# Reading a Binder Interface: MutT and a Three-Helix Minibinder

The binder covers a patch of the target where greasy strand residues lie beside a charged, polar rim. At one edge a target strand runs exposed, open to pairing with a strand from the binder. The target is the DNA mismatch repair protein MutT from Candidatus Uhrbacteria, and the binder is a minibinder of 79 residues. Structures are modelled, and a computer, not an experiment, judged whether each mutation strengthens, weakens or preserves binding.

Target sequence: MNEEVRQQFYVGVNVALFRGGKLLLGLRKNVAGAGTWGLPGGHLESKEKLVDAARRELSEETGLKPEKLTFINLTNNSQDEKHYLQIAFRADGVEGEAEICEPDCCSTWQWFSTSELPEDIFPPHAAHIAAIIAEEVYRES

Starting binder sequence: SKTFRYRGQEIELDADNAAEQIGDAAQEAIDFAEENPGEEDEPKKKIIDKYGNTPLGIAILAIVEAIYSAMSDDDDDDQ

Modelled complex:
Amino acid sequence: MNEEVRQQFYVGVNVALFRGGKLLLGLRKNVAGAGTWGLPGGHLESKEKLVDAARRELSEETGLKPEKLTFINLTNNSQDEKHYLQIAFRADGVEGEAEICEPDCCSTWQWFSTSELPEDIFPPHAAHIAAIIAEEVYRES
Amino acid sequence: SKTFRYRGQEIELDADNAAEQIGDAAQEAIDFAEENPGEEDEPKKKIIDKYGNTPLGIAILAIVEAIYSAMSDDDDDDQ
């Protein structure tokens, strides 16, 4: 029997939403890295386009709807116990405030200055967020 | 211009739409890898044919290789 199936869960699609030099992060709850801050995002699903995953995850978690999503970074997290490919889109043309649409998984959304990021960043997102802020298109961590 | 960090080197990409082209190539590679697991030679050949050895071509090829490496791994259902 072969139960091995390609898992879309090892491709993460995340959204970088900036306003006034600040980045939107969520406080993780009841999931891996609970108590740390991470980007809105989640796993790519089978047959799903990257941009559609970014739009879906942002909407599901915050209720926000961007006018435009632009690919900005791919971070290869090959050093973790889990090998994740982290892909980021920048969201533009977003109105309104983030809502806590999945309260079982996220305690709150908060804007952080990119020069004053929280100390407790979700470790799989740490290099990813750093690369996004540095405007790097690809980073291998 | 955008940067690309590969094998300990930082490479600058001067093409106006480099990020868009990289994102499109990443999407295409994921689509192909999902339908053709382990068959990375064809997309790699297409990248070499299209971009040659330009900085952009090198960046896209590295990303295609990273995608195949990540999607061929058998990781648990952690998330």
């Amino acid at each position: 029997m072969n139960e091995e199936v390609r898992q879309q869960f090892y491709v993460g699609v995340n959204v970088a939403l900036f306003r006034g030099g600040k980045l939107l992060l969520g406080l993780r709850k009841n999931v891996a890295g609970a108590g740390t801050w991470g980007l809105p995002g989640g796993h790519l699903e089978s047959k799903e386009k990257l941009v559609d995953a970014a739009r879906r995850e942002l909407s599901e978690e915050t209720g926000l709807k961007p006018e435009k999503l632009t690919f900005i970074n791919l971070t290869n997290n090959s050093q973790d116990e889990k090998h994740y490919l982290q892909i980021a889109f920048r969201a533009d043309g977003v109105e309104g405030e983030a809502e806590i649409c999945e309260p079982d998984c996220c305690s709150t959304w908060q804007w952080f200055s990119t020069s004053e990021l929280p100390e407790d960043i979700f470790p799989p997102h740490a290099a990813h967020i750093a690369a996004i802020i540095a405007e790097e298109v690809y980073r291998e961590s | 211009s955008k940067t690309f960090r590969y094998r300990g080197q930082e490479i600058e990409l001067d093409a106006d739409n480099a990020a868009e082209q990289i994102g499109d190539a990443a999407q295409e590679a994921i689509d192909f890898a999902e339908e053709n697991p382990g068959e990375e030679d064809e997309p790699k050949k297409k990248i070499i044919d299209k971009y040659g050895n330009t900085p952009l071509g090198i960046a896209i090829l590295a990303i295609v290789e990273a995608i195949y490496s990540a999607m061929s791994d058998d990781d648990d259902d952690d998330q």

In the starting model, the binder's strand 1 pairs with the target's edge strand: T3 and R5 make backbone hydrogen bonds with V137 and Y138, and F4 packs on Y138. Helix 1 reaches the target's F71 and V137 through I22, L50 through Q27 and I30, K49 through D31, and S46 and K47 through E34. Helix 3 lays I63, A66, I67 and A70 over a greasy area that includes the target's L74, L85 and Y138.

Each mutant below is compared with the template, meaning the best design so far. Try answering each question before reading on.

## 1. F4A, P43L and D77Q

The first mutant carries three mutations: F4A in strand 1, P43L in helix 2 and D77Q in the C-terminal loop. How does the trio compare with the starting design?

Prediction: The trio is expected to help, by a large margin, and becomes the template. A4 still packs on the target's Y138, as F4 did. L43 touches nothing steadily, like P43, and Q77 only grazes K82. Nearby, R5 gains packing on E136 and R139 and a backbone hydrogen bond with E140, while I67 loses L74. The smaller side chain at position 4 may let the strand settle better, but no mutant separates the three mutations.

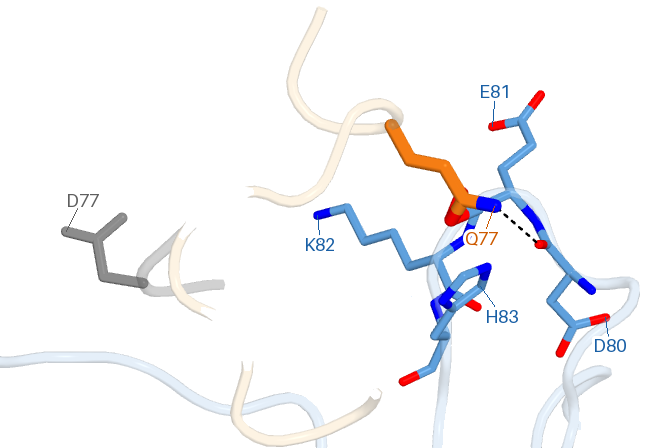
Close-up of D77Q near target residues D80, E81, K82 and H83, with the old side chain gray, the new one orange and the target blue. These views use one predicted model apiece and draw its polar contacts as dashes; some don't hold up in repeat predictions, and the text doesn't count them.

## 2. A26G

A26 sits in helix 1. What happens when it becomes glycine?

Prediction: This mutation is expected to hurt badly, so the template stays. A26 makes only slight contact with the target's L50 and L74, and the G26 model is too uncertain to read any contacts from. Glycine makes helices more flexible, which may matter more here than the small loss of contact.

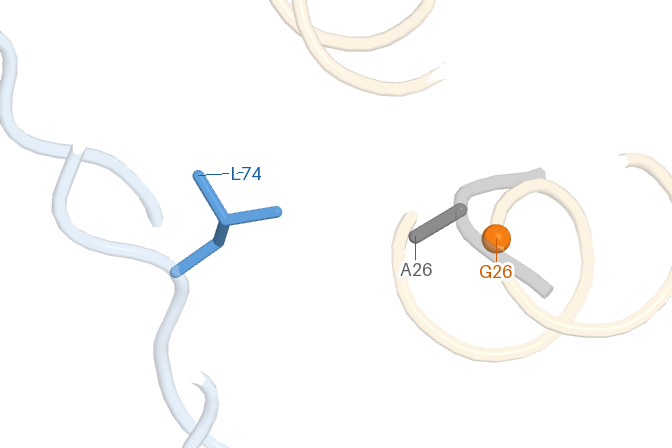
Close-up of A26G beside the target's L74.

## 3. M71L and D74Q

M71 lies near the end of helix 3, and D74 is in the loop just after it. What do M71L and D74Q do together?

Prediction: The pair is computed to be strongly unfavorable, and the template is kept. L71 packs on the target's F9, as M71 did. Q74 gains packing on Q7, Q8 and F9 and a hydrogen bond to the backbone of Q8, where D74 had no steady contact. Elsewhere, E35 loses its salt bridge with K47, and A70 its backbone hydrogen bond with Y10. Those losses may outweigh the gains, though neither mutation can be blamed alone.

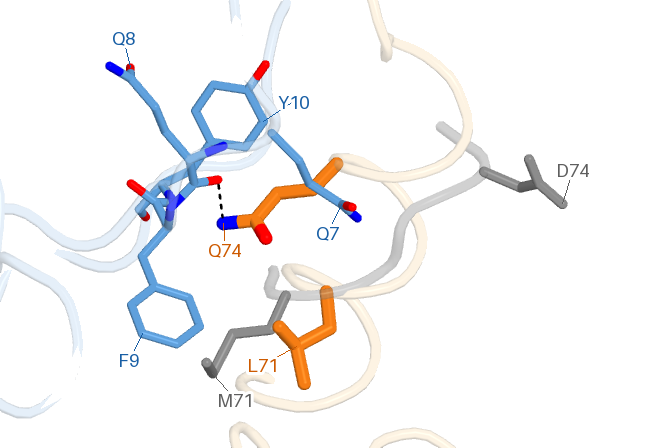
Close-up of D74Q and M71L near the target's Q7, Q8, F9 and Y10.

## 4. E34R

E34 is in the later part of helix 1. Does arginine suit this position?

Prediction: The modelled interaction gets much weaker, and the template is unchanged. E34 packs on the target's S46 and K47 and hydrogen-bonds to S46 and to the backbone of K47. R34 instead packs on F9 and L44 and hydrogen-bonds to the backbone of E45. The whole pose shifts: A70 gains H83 but loses its backbone bond with Y10, and I30 loses L44. A likely reason is charge, since arginine and K47 are both positive.

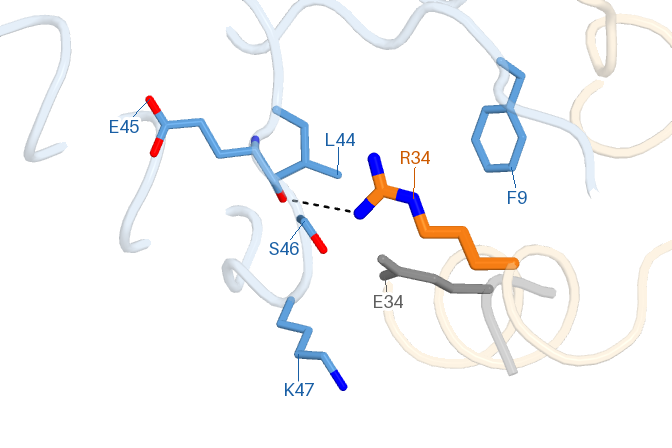
Close-up of E34R near the target's F9, L44, E45, S46 and K47.

## 5. A4V and R7E

Both mutations are near the start of the binder: A4V in strand 1 and R7E in the loop after it. How does the mutant fare?

Prediction: A4V with R7E is expected to hurt, and by a lot; the template holds. V4 still packs on the target's Y138. R7 had a salt bridge with E140, whereas E7 has no steady contact. The pose shifts, costing E34 its packing on S46 and K47 and A70 its backbone bond with Y10. Repulsion between E7 and E140, both negative, is a plausible cause, but V4 may contribute too.

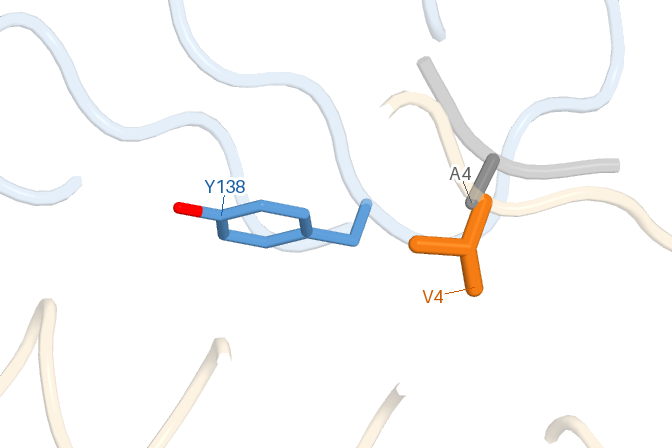
Close-up of A4V beside the target's Y138.

## 6. E34R and D74Q

Here E34R in helix 1 is paired with D74Q in the C-terminal loop. Where does this pair land?

Prediction: The pair is computed to be unfavorable, so the template remains. R34 gives up E34's hydrogen bonds and its packing on S46 and K47, and packs on the target's F9 and L44. Q74 packs on Q8, F9 and Y10, and A70 gains F9 and H83. Against that, I30 loses L44, E35 loses its salt bridge with K47, and A70 loses its backbone bond with Y10. The drop is smaller than for E34R alone, which hints that Q74 softens the damage without proving it.

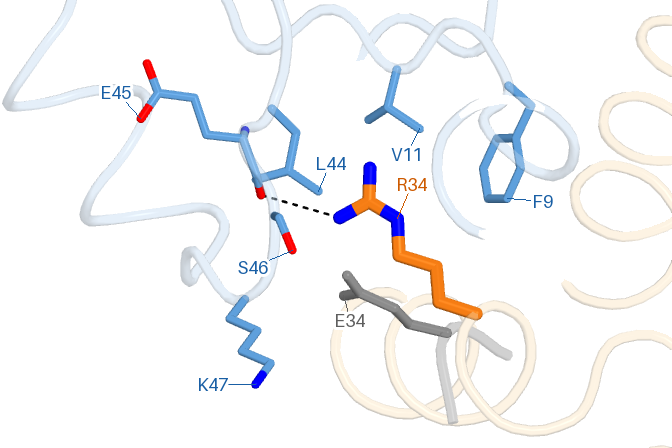
Close-up of E34R near the target's F9, V11, L44, E45, S46 and K47.

## 7. A70V and D74Q

A70V changes helix 3, and D74Q the loop that follows. What does this combination do?

Prediction: The modelled interaction gets stronger, and both mutations enter the template. A70 packed on the target's L85 and made a backbone hydrogen bond with Y10. V70 no longer shows that bond but packs on Y10, H83 and L85. Q74 only brushes Q7. Valine's larger greasy side chain probably covers this surface better, though the share owed to Q74 is unknown.

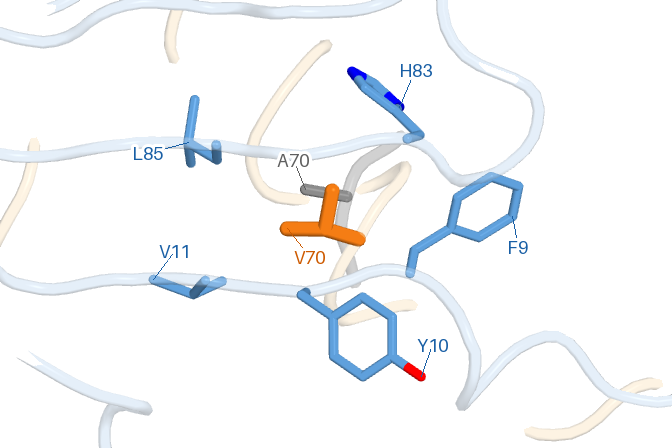
Close-up of A70V near the target's F9, Y10, V11, H83 and L85.

## 8. R5W, I63K and S69W

R5W falls in strand 1, while I63K and S69W are both in helix 3. How does this mutant compare with the template?

Prediction: This triple mutant is expected to hurt severely, and the template stands. R5 has a salt bridge with the target's E136 and backbone hydrogen bonds with Y138 and E140; I63 packs on L74 and Y138; S69 hydrogen-bonds to H83. The new model is not reliable enough to show what replaces them. Putting a charged lysine where isoleucine met greasy neighbors is one likely problem among three possible ones.

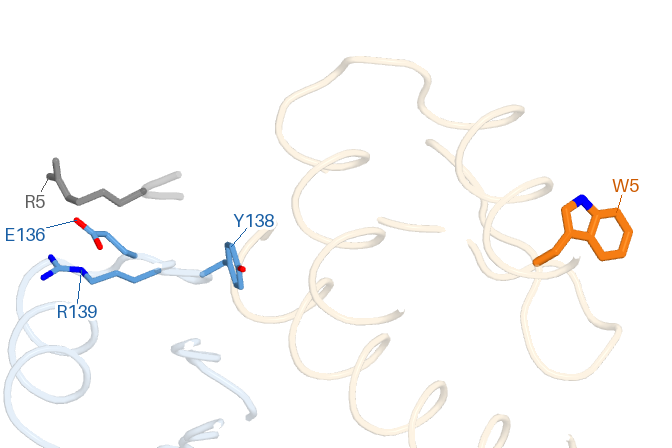
Close-up of R5W, laid onto the earlier pose, near the target's E136, Y138 and R139.

## 9. I22P and I63M

I22P is in helix 1 and I63M in helix 3. What is the effect?

Prediction: Together they are computed to be highly unfavorable, leaving the template as it was. I22 packs on the target's F71 and V137, and I63 on L74 and Y138. No dependable placement emerges for the mutant. Proline tends to break helices, so I22P is the likelier culprit, but I63M is not cleared.

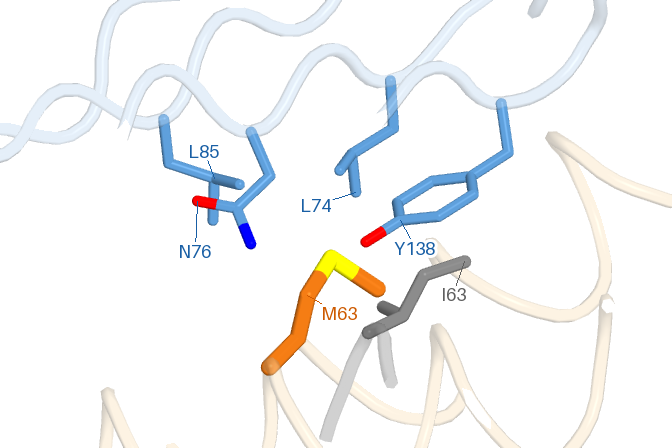
Close-up of I63M, laid onto the earlier pose, near the target's L74, N76, L85 and Y138.

## 10. D73A

D73 is in the C-terminal loop. Does alanine change anything?

Prediction: The mutation is expected to be neutral, and the template is retained. Neither D73 nor A73 has a steady contact with the target, so there is probably little here to gain or lose.

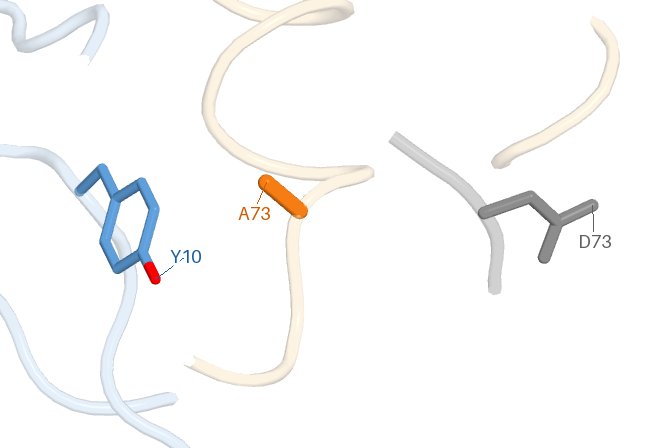
Close-up of D73A near the target's Y10.

## 11. R5G, L13Q and E34I

This mutant changes strand 1 with R5G, a loop with L13Q and helix 1 with E34I. What follows?

Prediction: The modelled interaction gets far weaker, and the template survives. R5 pairs with the target's E136, L13 lightly touches V137, and E34 hydrogen-bonds to S46 and the backbone of K47. The mutant's own contacts cannot be read with confidence. Glycine and isoleucine both lack the charged groups they replace, a likely cost that cannot be divided among the mutations.

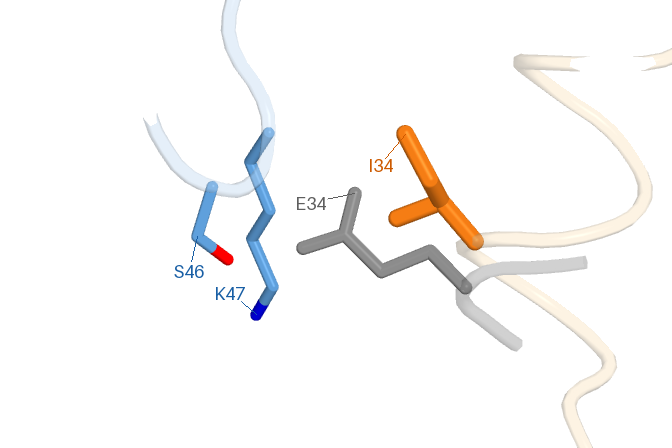
Close-up of E34I, laid onto the earlier pose, near the target's S46 and K47.

## 12. A26L, A62K and I67R

A26L is in helix 1; A62K and I67R are in helix 3. How does the template respond?

Prediction: All three together are expected to hurt greatly, so nothing is carried forward. A26 lightly touches the target's L50 and L74, A62 packs on Y138, and I67 packs on L85. The model gives no trustworthy view of the new side chains. Two added positive charges probably sit poorly where small or greasy residues were, but A26L is also a suspect.

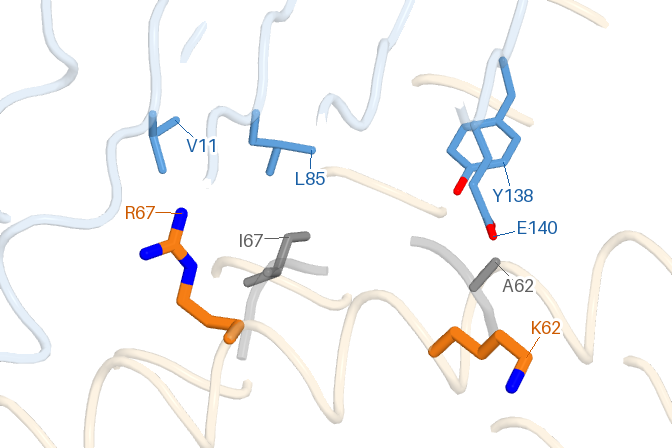
Close-up of A62K and I67R, laid onto the earlier pose, near the target's V11, L85, Y138 and E140.

## 13. L13W and Q77A

L13W is in the loop before helix 1, and Q77A is near the C-terminus. What do they do?

Prediction: This pair is computed to be very unfavorable, and the template persists. L13 only grazes the target's V137, and Q77 has no steady contact, so the known contacts do not explain so large a drop. Tryptophan's bulk is a possible cause, but the modelled pose is too unsure to check.

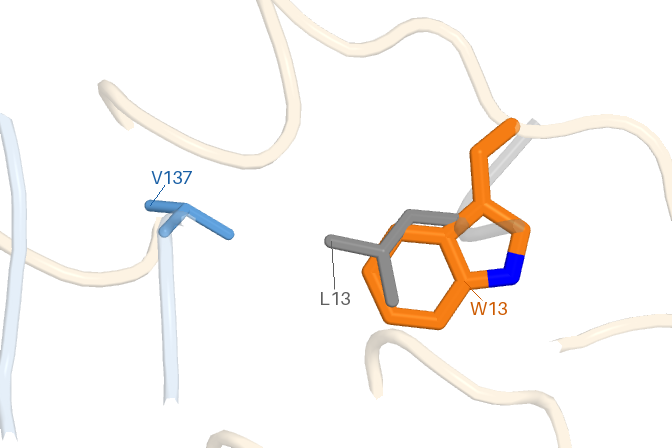
Close-up of L13W, laid onto the earlier pose, beside the target's V137.

## 14. T3D

T3 is in strand 1. What does aspartate do there?

Prediction: T3D is expected to hurt a great deal; the template does not change. T3 makes a backbone hydrogen bond with the target's V137, and the mutant yields no firm pose to compare. Aspartate's negative charge probably suits this place poorly, with the target's E135 and E136 close by.

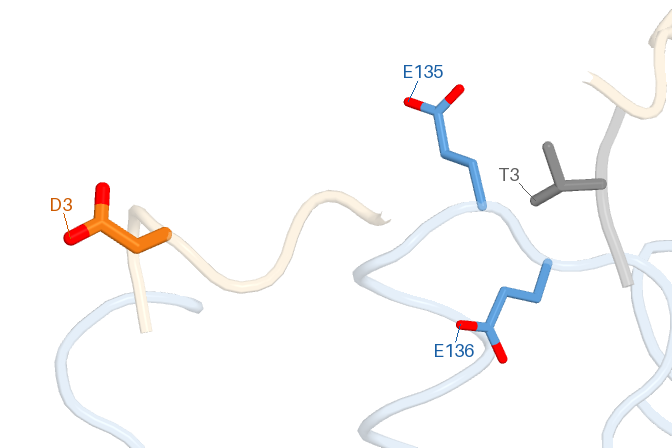
Close-up of T3D, laid onto the earlier pose, near the target's E135 and E136.

## 15. R5D

R5, also in strand 1, becomes aspartate on its own. What is the result?

Prediction: The modelled interaction gets drastically weaker, and R5 stays in the template. R5 forms a salt bridge with the target's E136, packs on E136 and R139, and makes backbone bonds with Y138 and E140. No new contacts can be assigned reliably. Reversing the charge opposite E136 likely turns attraction into repulsion.

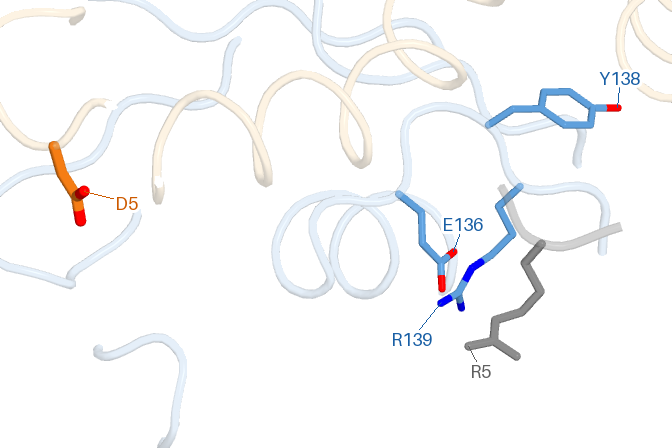
Close-up of R5D, laid onto the earlier pose, near the target's E136, Y138 and R139.

## 16. A4T

Position 4 in strand 1 changes alone, from alanine to threonine. Does it matter?

Prediction: It does: A4T is computed to be strongly unfavorable, and A4 remains in the template. A4 packs on the target's Y138, while T4 comes with no pose worth trusting. Threonine is larger and more polar than alanine, and either difference could be to blame.

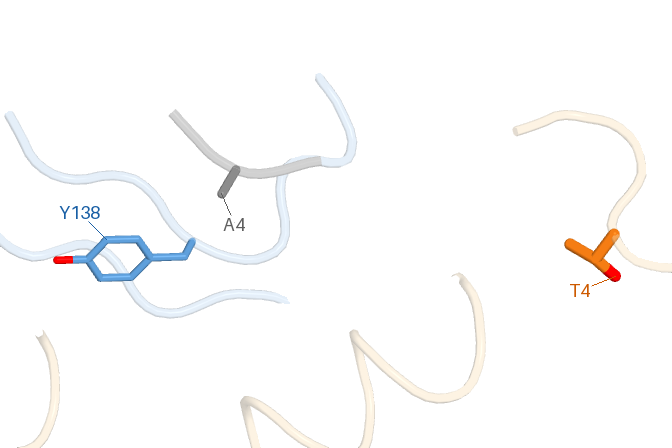
Close-up of A4T, laid onto the earlier pose, beside the target's Y138.

## 17. A4P, R5K and E35Q

A4P and R5K are neighbors in strand 1, and E35Q is in helix 1. How does this mutant do?

Prediction: The three are expected to hurt heavily, and the template is untouched. A4 packs on the target's Y138, R5 pairs with E136, and E35 barely meets K47. The new interface cannot be modelled with confidence. Proline generally fits strands badly, so A4P is a reasonable suspect; R5K keeps the positive charge, yet its own effect is not isolated.

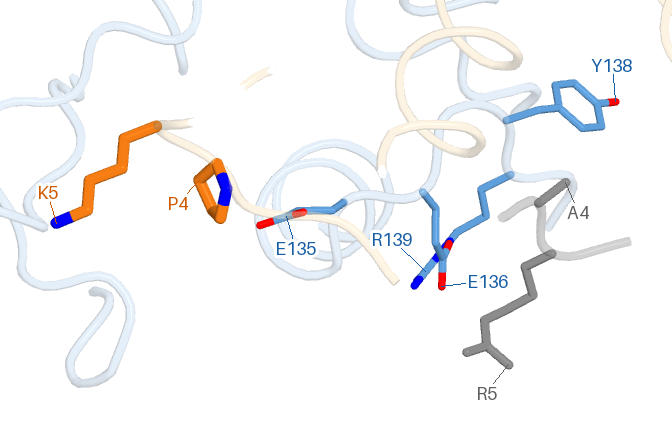
Close-up of R5K and A4P, laid onto the earlier pose, near the target's E135, E136, Y138 and R139.

## 18. R7K

R7 is in the loop after strand 1. What does lysine change?

Prediction: R7K is expected to help, and it joins the template. R7 only skims the target's E140, whereas K7 makes a backbone hydrogen bond with it. Lysine also keeps a positive charge near the negative E140, which probably suits the site.

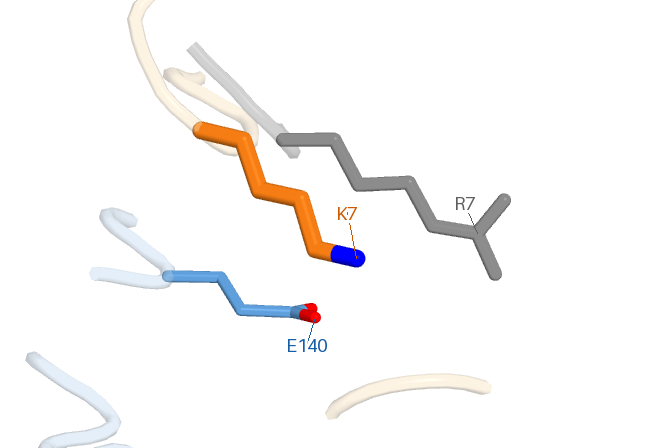
Close-up of R7K beside the target's E140.

## 19. E34R and M71L

E34R in helix 1 is now combined with M71L in helix 3. Where does that leave the binder?

Prediction: The pair is computed to be deeply unfavorable, and the template stays. E34 packs on the target's F9, S46 and K47 and hydrogen-bonds to S46 and the backbone of K47; R34 keeps only a hydrogen bond to the backbone of E45. M71 packs on F9, but L71 just touches V11. V70 also loses Y84, and Q74 loses F9. Arginine's positive charge near K47 is again a likely factor, with M71L's share unresolved.

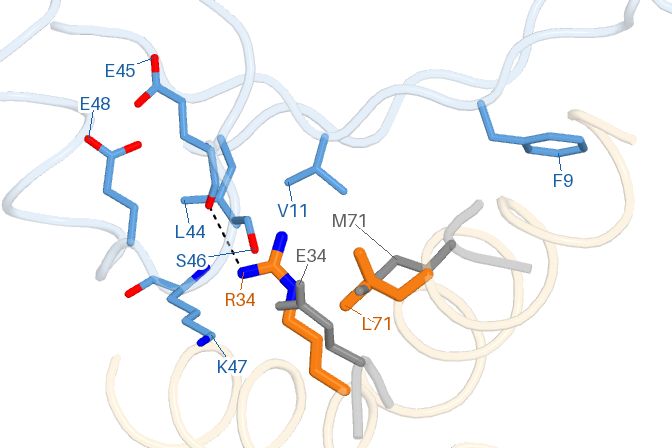
Close-up of E34R and M71L near the target's F9, V11, L44, E45, S46, K47 and E48.

## The best design

The best design is the template set by mutant 18. It carries F4A, R7K, P43L, A70V, D74Q and D77Q, and its predicted binding is far better than that of the starting design.

Best binder sequence: SKTARYKGQEIELDADNAAEQIGDAAQEAIDFAEENPGEEDELKKKIIDKYGNTPLGIAILAIVEAIYSVMSDQDDQDQ

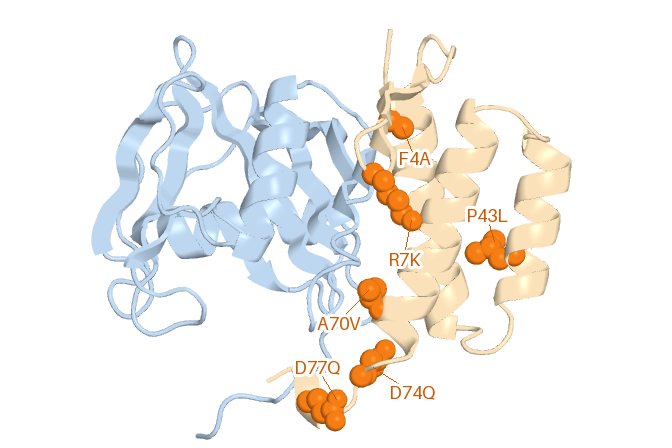
The whole final complex, with the target pale blue, the binder pale orange and the side chains that differ from the start shown as orange spheres.

## What this target wants from a binder

The predictions favor a binder strand paired with the target's V137 to E140. Position 4 wants a small side chain: alanine packs on Y138, threonine alone is expected to hurt, and valine and proline lose in combinations. Position 5 favors arginine facing E136; aspartate alone is predicted to be very costly, and no replacement tried there does well. Position 3 should avoid aspartate. Position 7 favors lysine near E140, while glutamate appears in a losing pair.

On helix 1, position 34 favors glutamate, which meets S46 and K47; arginine is predicted to hurt alone and in both pairs. Position 26 favors alanine over glycine. I22 covers F71 and V137, and proline there is a poor bet, though tested only alongside I63M. Q27, I30 and D31 contact L50, L44 and K49 but were never varied, so their importance is only inferred.

On helix 3, the predictions favor greasy side chains at 63 and 67, a small one at 62, and probably valine at 70, against Y138, L74, L85 and their neighbors. Charged replacements at 62, 63 and 67 occur only in losing combinations. Methionine at 71 looks safer than leucine, though leucine was never tested alone. The loop beyond matters less clearly: D73A is neutral, and glutamine at 74 appears in both better and worse mutants. Overall, the predictions favor matching charges at the rim, keeping the center greasy, and avoiding bulk where the strand lies close.